# Fitting a helical minibinder to a macro domain-containing protein

A glutamate stands out on this target, a macro domain-containing protein, because it puts a negative charge on a helix face otherwise rich in leucine and isoleucine. The starting design, a 93-residue minibinder, lies across that face and the neighbouring strands.

Target sequence: MINYIKGNLFTSNSKILVNTVNTVGVMGKGIASDFKRIYPKMFEEYKALCDAKKFDIGELFLYKTQNKWILNFPTKKHWKSPSKLEYIEKGLIELINKANELKLNDIAMPKLGCGNGGLDWETQVKPLLKNT

Starting binder sequence: DNEIERSIRELDKVQNPQQFLMDGIYIALALVRRIRALEAQGAMTPRARRRQISLAKMYRRVLRKFLRRHPDSSMAQHLIEIADIIIDHLENN

Here is the predicted structure of the unmutated complex.
Amino acid sequence: MINYIKGNLFTSNSKILVNTVNTVGVMGKGIASDFKRIYPKMFEEYKALCDAKKFDIGELFLYKTQNKWILNFPTKKHWKSPSKLEYIEKGLIELINKANELKLNDIAMPKLGCGNGGLDWETQVKPLLKNT
Amino acid sequence: DNEIERSIRELDKVQNPQQFLMDGIYIALALVRRIRALEAQGAMTPRARRRQISLAKMYRRVLRKFLRRHPDSSMAQHLIEIADIIIDHLENN
Repeated sequence: MINYIKGNLFTSNSKILVNTVNTVGVMGKGIASDFKRIYPKMFEEYKALCDAKKFDIGELFLYKTQNKWILNFPTKKHWKSPSKLEYIEKGLIELINKANELKLNDIAMPKLGCGNGGLDWETQVKPLLKNT
Repeated sequence: DNEIERSIRELDKVQNPQQFLMDGIYIALALVRRIRALEAQGAMTPRARRRQISLAKMYRRVLRKFLRRHPDSSMAQHLIEIADIIIDHLENN
């Protein structure tokens, strides 16, 4: 698992790669440091957004290349700080919103809840969201 | 909680990978919101905490099963990381 993740994530067939990040503009350890090394221009944009205070909890930064889309999902305010469920909730809400937007633009991205055969929004998902 | 448990069991039956991941994202959100609601209401008893841990672990098991069939799914790996954050939160708070 670990060696596969480190060696194969960037060569995988998955169109979307998810990078867990902070909002202070540092990709210094773990998988984030690999993303910085492999996609240095993506890192420069991420850092510029953080420095300008235009990238915060509850926002997502999607960096598109010809082959891969890197979804930068902030789970921490600072790399030394713990993740909080508030940050996760805000990020997931935006992830759902962004997926719905991309469906409308006819882009080949995995659809998030717009198709048939899954959980029904009105009867199964919406009540779960209201109860929390 | 019974609705969340049922949704997790239905997720385990979803065959379309895109639909699986979509439903997985909604269930992650439902888990987080339920835990935050219990904490805000002062209703996170030891029994409620154990129940939420059990649900998060069940969800993680379903995601791990999916990842074995789709080992290059970066989104599934991300959802497992979220489940681990949820479990760590519940066990350490």

Binder helix 2 forms salt bridges to that glutamate, target Glu89, through Arg33 and Arg36, while its Ile25 and Leu29 cover nonpolar side chains nearby. Binder helix 4 reaches the target's strand residues Val18, Thr20 and Phe73.

All structures and effects on binding here are computed, reflecting a prediction model's assessment of the interface rather than any measurement. Each variant is made from the best design so far, called the template, and compared with it. Substitutions are always in the binder.

## 1. Arg9 to Lys and His78 to Phe

With Arg9 to Lys and His78 to Phe, predicted binding is stronger, and this variant becomes the template. Position 9, in helix 1, has no lasting contact with the target in either form. In helix 4, His78 rests on target Val18 and Phe73, and phenylalanine extends that patch to Thr20 and Leu92.

A nonpolar ring plausibly suits this greasy surface better than a polar imidazole, although the substitutions are not tested separately. The gain comes despite some lost packing at binder Met75 and Ile82 and a lost hydrogen bond from binder Asp72 to the backbone of target Asn13.

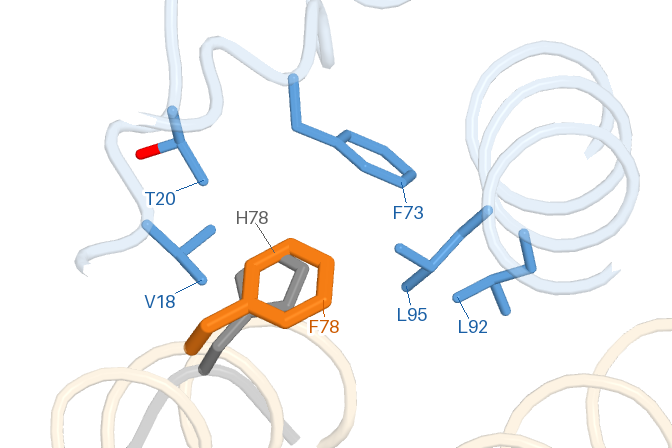
His78 to Phe, with the old side chain in gray, the new one in orange, and target Val18, Thr20, Phe73, Leu92 and Leu95 in blue. Each close-up shows one of several predicted models, with close polar atoms joined by dashes; some don't hold up in repeat predictions, and the text doesn't count them.

## 2. Val14 to Thr and Tyr26 to Phe

Val14 to Thr with Tyr26 to Phe leaves predicted affinity about the same, so the template stays. Loop residue 14 loses its contact with target Gly117. In helix 2, Tyr26 lies against target Ile96, Trp121, Val125 and Leu129, whereas phenylalanine keeps only Ile96 as the binder shifts. Shedding that packing at no apparent cost suggests that it contributes little.

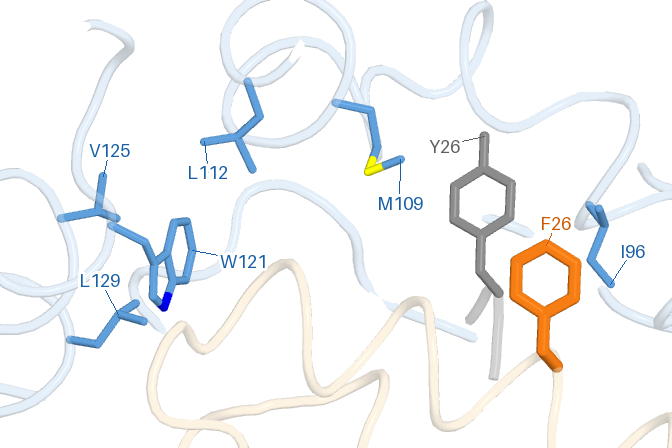
Tyr26 to Phe, shown with target residues including Ile96, Trp121, Val125 and Leu129.

## 3. Arg33 to Lys

Arg33 to Lys is predicted to be tolerated, with no gain, and is not kept. Lysine preserves the salt bridge to target Glu89 and trades arginine's hydrogen bond to the backbone of target Leu129 for packing against that residue. Either long, positive side chain seems able to serve here.

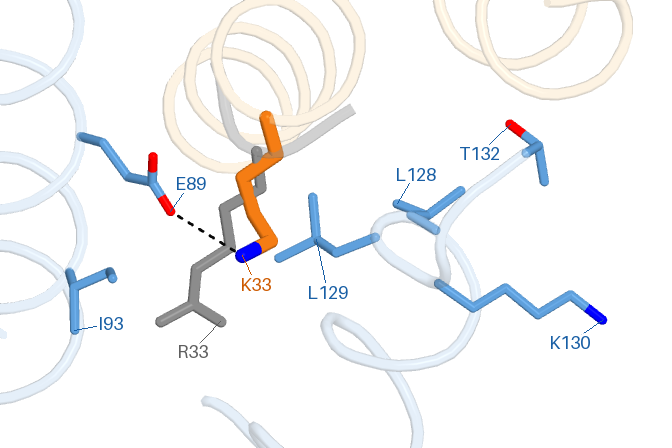
Arg33 to Lys near target Glu89, Ile93 and Leu129.

## 4. Ser7 to Glu and Ile85 to Met

The pairing of Ser7 to Glu and Ile85 to Met comes out level in the prediction, and neither is carried forward. Ser7, in helix 1, only grazes target Leu119 and Leu128, while glutamate settles against Leu128. In helix 4, methionine keeps isoleucine's contact with target Ile88 but exchanges Ser83 for Thr75.

The binder moves, its Asp72 regaining the hydrogen bond to target Asn13 and its Glu81 no longer packing against target Thr20. These gains and losses may simply cancel.

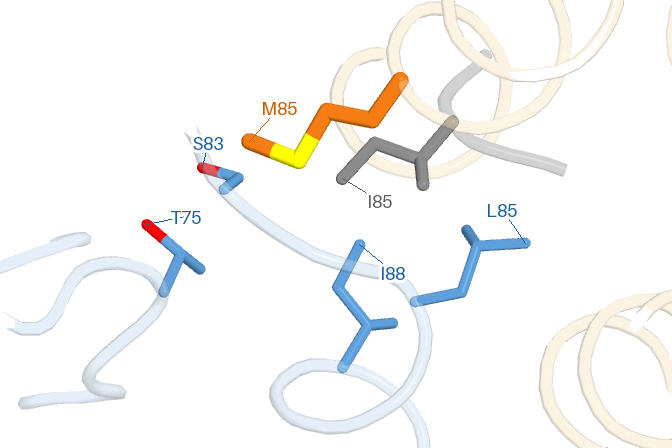
Ile85 to Met among target Thr75, Ser83, Leu85 and Ile88.

## 5. Tyr26 to His

Tyr26 to His gives higher predicted affinity and joins the template. Histidine stays on target Ile96 and gives up tyrosine's contacts with Trp121, Val125 and Leu129. The binder repositions, and its Asp72 again bonds to the backbone of target Asn13.

This substitution is made alone, so the credit is its own, but the contacts explain the gain only partly. Phenylalanine sheds the same contacts in variant 2 without benefit. Perhaps the smaller, more polar ring lets the rest of the binder seat better.

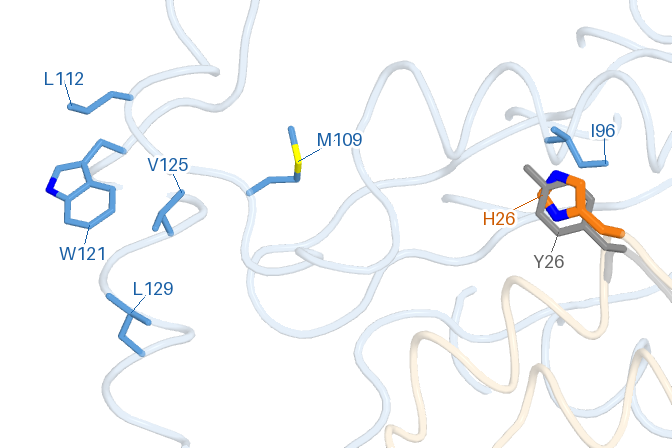
Tyr26 to His, shown with target residues including Ile96, Trp121, Val125 and Leu129.

## 6. Arg33 to Lys with His26 present

On the updated template, Arg33 to Lys again makes little difference to predicted binding, and arginine stays. Arginine touches target Glu89 and Ile93, while lysine touches only Glu89 and this time forms no salt bridge. That bridge appears dispensable, possibly because binder Arg36 still pairs with the same glutamate.

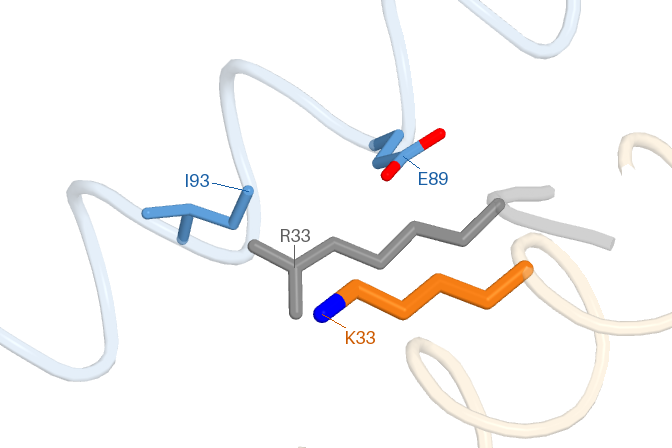
Arg33 to Lys beside target Glu89 and Ile93.

## 7. Asp23 to Asn

Asp23 to Asn is predicted to be neutral and is left behind. In this template, position 23 of helix 2 has no consistent partner on the target, and asparagine finds none either. Although the binder shifts, removing a charge that pairs with nothing on the target seems to matter little.

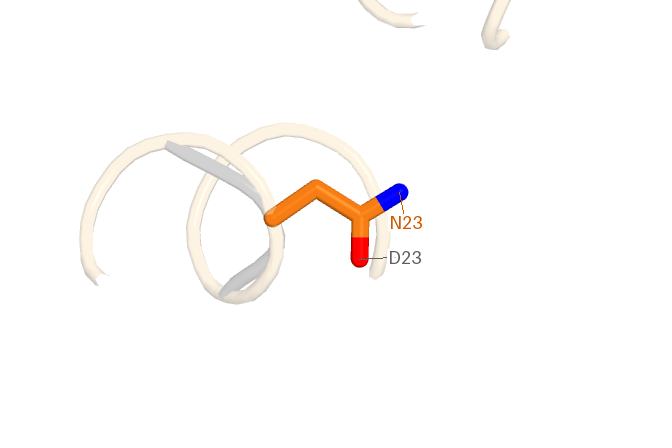
Asp23 to Asn, with the old binder overlaid on the new pose and no target residue near enough to draw.

## 8. Leu29 to His and Arg36 to His

Leu29 to His together with Arg36 to His makes predicted binding far weaker, so the template is unchanged. Leu29 sits against target Glu89, Leu92, Ile93 and Ile96, of which histidine retains only the isoleucines. At position 36, histidine stays on target Leu85 but leaves Glu86, and the salt bridge to Glu89 becomes a hydrogen bond.

As the binder moves, its Arg33 also loses Glu89, and its Ser74 loses a hydrogen bond to the backbone of target Val18. Likely causes are a polar ring on a nonpolar patch and a glutamate left without a charged partner, but their shares cannot be separated.

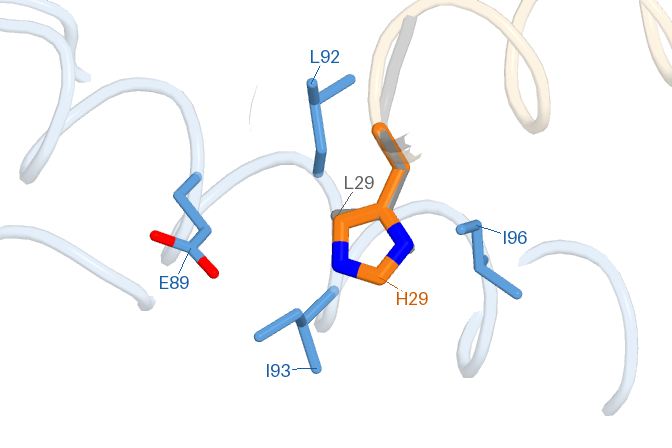
Leu29 to His with target Glu89, Leu92, Ile93 and Ile96, the old binder overlaid on the new pose.

## 9. Ser74 to Leu and Phe78 to Trp

Combining Ser74 to Leu and Phe78 to Trp is predicted to be severely damaging, and both are dropped. Ser74, in helix 4, touches target Leu17 and bonds to the Val18 backbone. Leucine has no hydroxyl for that bond and lands on target Ala108 and Met109 instead. Tryptophan keeps target Phe73 and Leu92 but swaps Val18 and Thr20 for Leu95 and Met109.

Binder Asp72 also loses its hold on target Ser12 and Asn13. The added bulk may be pushing this end of helix 4 out of position.

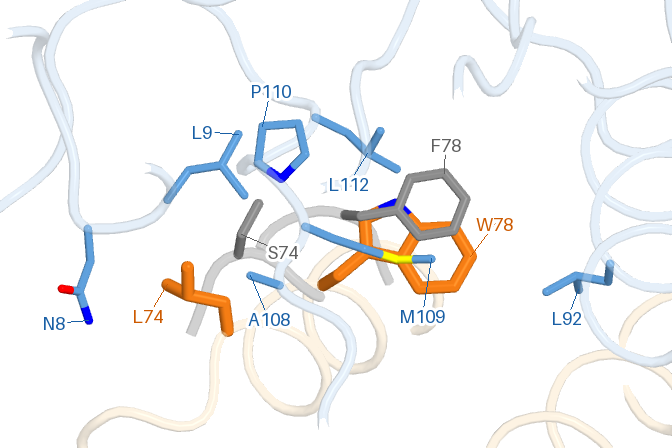
Ser74 to Leu and Phe78 to Trp, with target residues including Leu92, Ala108 and Met109.

## 10. Leu29 to Trp and Asp72 to Ile

After Leu29 to Trp and Asp72 to Ile, predicted affinity is essentially unchanged, and the template stands. Tryptophan holds target Leu92 and Ile93 while releasing Glu89 and Ile96, and in the shifted pose binder Arg36 adds packing against Glu89. Isoleucine in the binder's loop loses all of aspartate's interactions with target Ser12 and Asn13.

Either those loop interactions are worth little or the changes along helix 2 compensate for them.

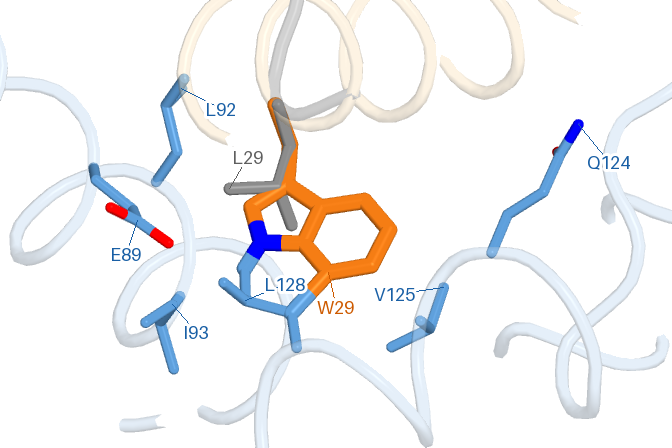
Leu29 to Trp with target residues including Glu89, Leu92 and Ile93, the old binder overlaid on the new pose.

## 11. Gln77 to Tyr and Ile86 to Trp

The variant carrying Gln77 to Tyr and Ile86 to Trp comes out behind in the prediction and is set aside. Both helix 4 positions gain contacts. Gln77 has no regular partner, whereas tyrosine reaches target Tyr4 and Ile5. Ile86 merely brushes target Leu85, whereas tryptophan lies against Leu85 and Ile88.

Meanwhile the binder shifts and its Phe78 loses target Leu92. One reading is that large rings at the periphery disturb more valuable packing at the centre.

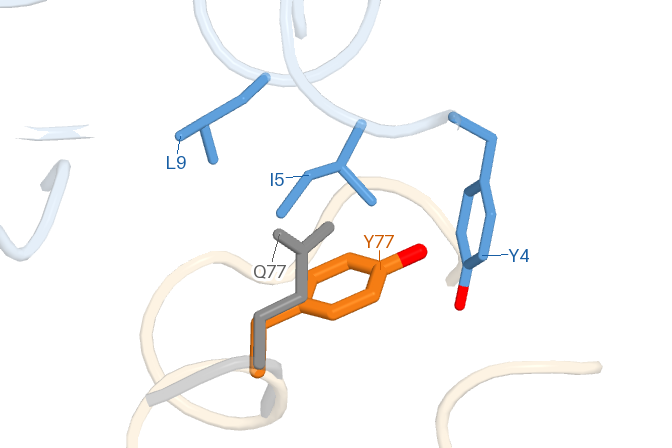
Gln77 to Tyr beside target Tyr4, Ile5 and Leu9.

## 12. Arg69 to Lys

Arg69 to Lys has no appreciable effect on predicted binding and is not adopted. Neither side chain engages the target from this helix 3 position, and the positive charge is conserved, so there is little reason to expect a change.

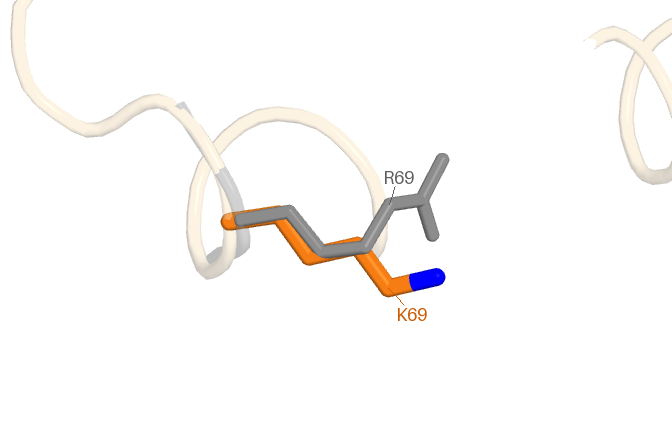
Arg69 to Lys, with no target residue close enough to show.

## 13. Met75 to Leu and Phe78 to Trp

With Met75 to Leu and Phe78 to Trp, predicted affinity is much lower, and neither is kept. Position 75, in helix 4, moves from target Val18 to Leu104. Tryptophan again leaves target Val18 and Thr20, now lying among Phe73, Leu92, Leu95, Met109 and Leu112. Binder Asp72 detaches from target Ser12 and Asn13, and new hydrogen bonds from binder Gln18 to the backbone of target Leu102 and Leu104 do not rescue the variant.

Tryptophan is never tried alone here, but its similar displacement in variant 9 suggests that it is too large for phenylalanine's place.

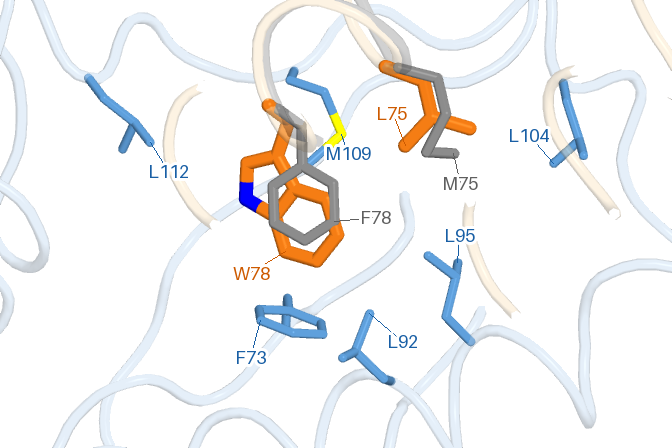
Met75 to Leu and Phe78 to Trp with target residues including Phe73, Leu92, Leu104 and Met109, the old binder overlaid on the new pose.

## 14. Ile25 to Val

Ile25 to Val is predicted to be tolerated but offers no advantage, so isoleucine remains. Valine is a carbon shorter yet still reaches target Leu95 and Ile96, and the repositioned binder brings its Gln18 against target Met109. Either branched, nonpolar side chain appears sufficient.

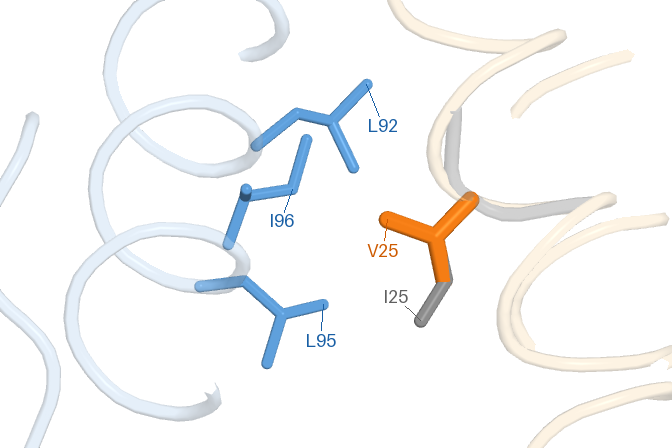
Ile25 to Val with target Leu92, Leu95 and Ile96, the old binder overlaid on the new pose.

## 15. Ala43 to Glu

Ala43 to Glu roughly ties with the template in the prediction and is not retained. This loop position makes no sustained contact with the target before or after. The pose changes and binder Asp72 loses its backbone hydrogen bond to target Ser12, another hint that this bond is not essential.

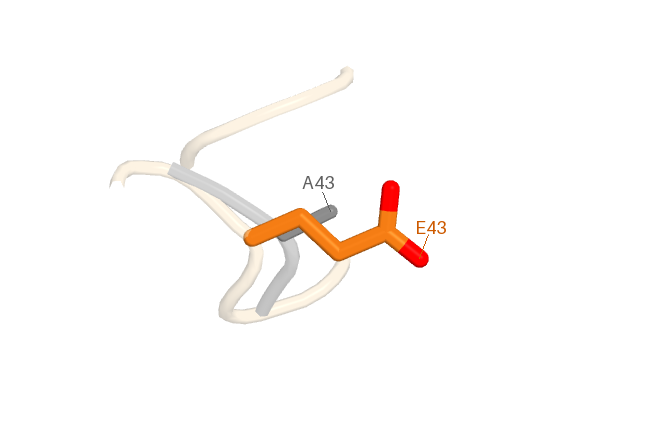
Ala43 to Glu, with no target residue within drawing range.

## 16. His26 to Phe and Ile85 to Leu

His26 to Phe plus Ile85 to Leu weakens predicted binding, and the template holds. In a shifted pose, phenylalanine keeps target Ile96 and adds Trp121, while leucine keeps target Ser83 but loses Ile88.

The result fits the preference for histidine suggested by variants 2 and 5. However, the lost packing on Ile88, which methionine preserves in variant 4, could also be responsible.

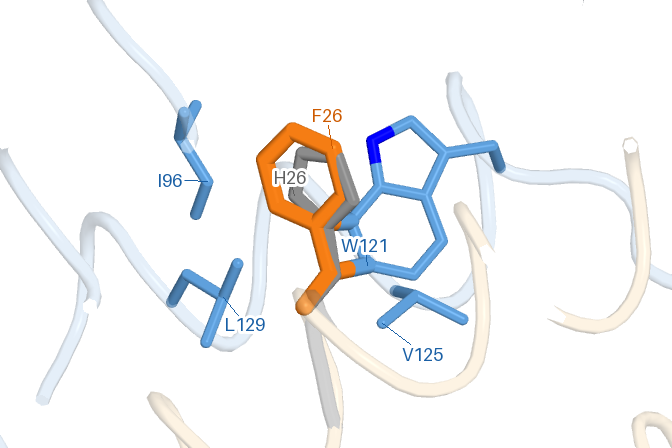
His26 to Phe with target Ile96, Trp121, Val125 and Leu129, the old binder overlaid on the new pose.

## 17. Phe78 to Val

Phe78 to Val lowers predicted affinity, so phenylalanine stays. Valine still touches target Val18 and Thr20 but no longer reaches Phe73 or Leu92. As the binder resettles, its Met75 picks up target Leu95 and its Ile82 picks up target Leu92, while its Asp72 loses the hydrogen bonds to the target loop.

This single substitution shows that the side chain at 78 matters in its own right. Being nonpolar is apparently not enough without the reach to span the patch.

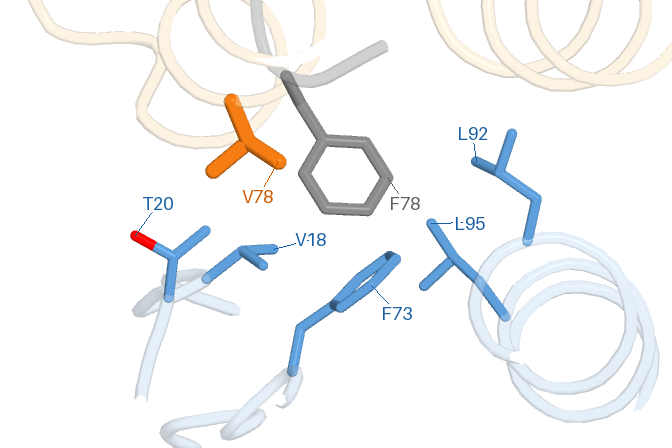
Phe78 to Val among target Val18, Thr20, Phe73, Leu92 and Leu95.

## What this target wants from a binder

The best design is variant 5, which carries Arg9 to Lys, Tyr26 to His and His78 to Phe. Its predicted binding is far stronger than that of the starting design, and its interface is modelled with confidence.

Final binder sequence: DNEIERSIKELDKVQNPQQFLMDGIHIALALVRRIRALEAQGAMTPRARRRQISLAKMYRRVLRKFLRRHPDSSMAQFLIEIADIIIDHLENN

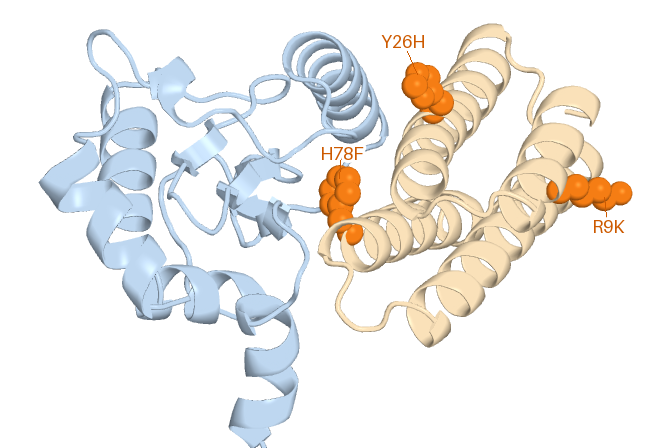
The final complex, with the target in pale blue, the binder in pale orange and the side chains that differ from the start as orange spheres.

The predictions favor a medium-sized aromatic ring at binder position 78, where phenylalanine spans target Val18, Thr20, Phe73 and Leu92. Around it on helix 4, the best design keeps a small hydrogen-bonding serine at 74, for the backbone of target Val18, and nonpolar side chains at 82 and 85, against target Ile88.

On helix 2, they favor histidine over tyrosine at 26, beside target Ile96. Nonpolar residues at 25 and 29 cover the target helix, with some latitude in size. Positive charge near target Glu89 also appears useful: the best design supplies it from Arg36 and Arg33, and lysine can stand in at 33.

The predictions argue against shrinking binder position 78 to valine. On the less certain evidence of paired substitutions, they also disfavor tryptophan at 78, histidines at 29 and 36 together, large rings at 77 and 86 together, and phenylalanine at 26 combined with leucine at 85. Extra contacts at the edge seem a poor trade when they disturb the packing around Phe78.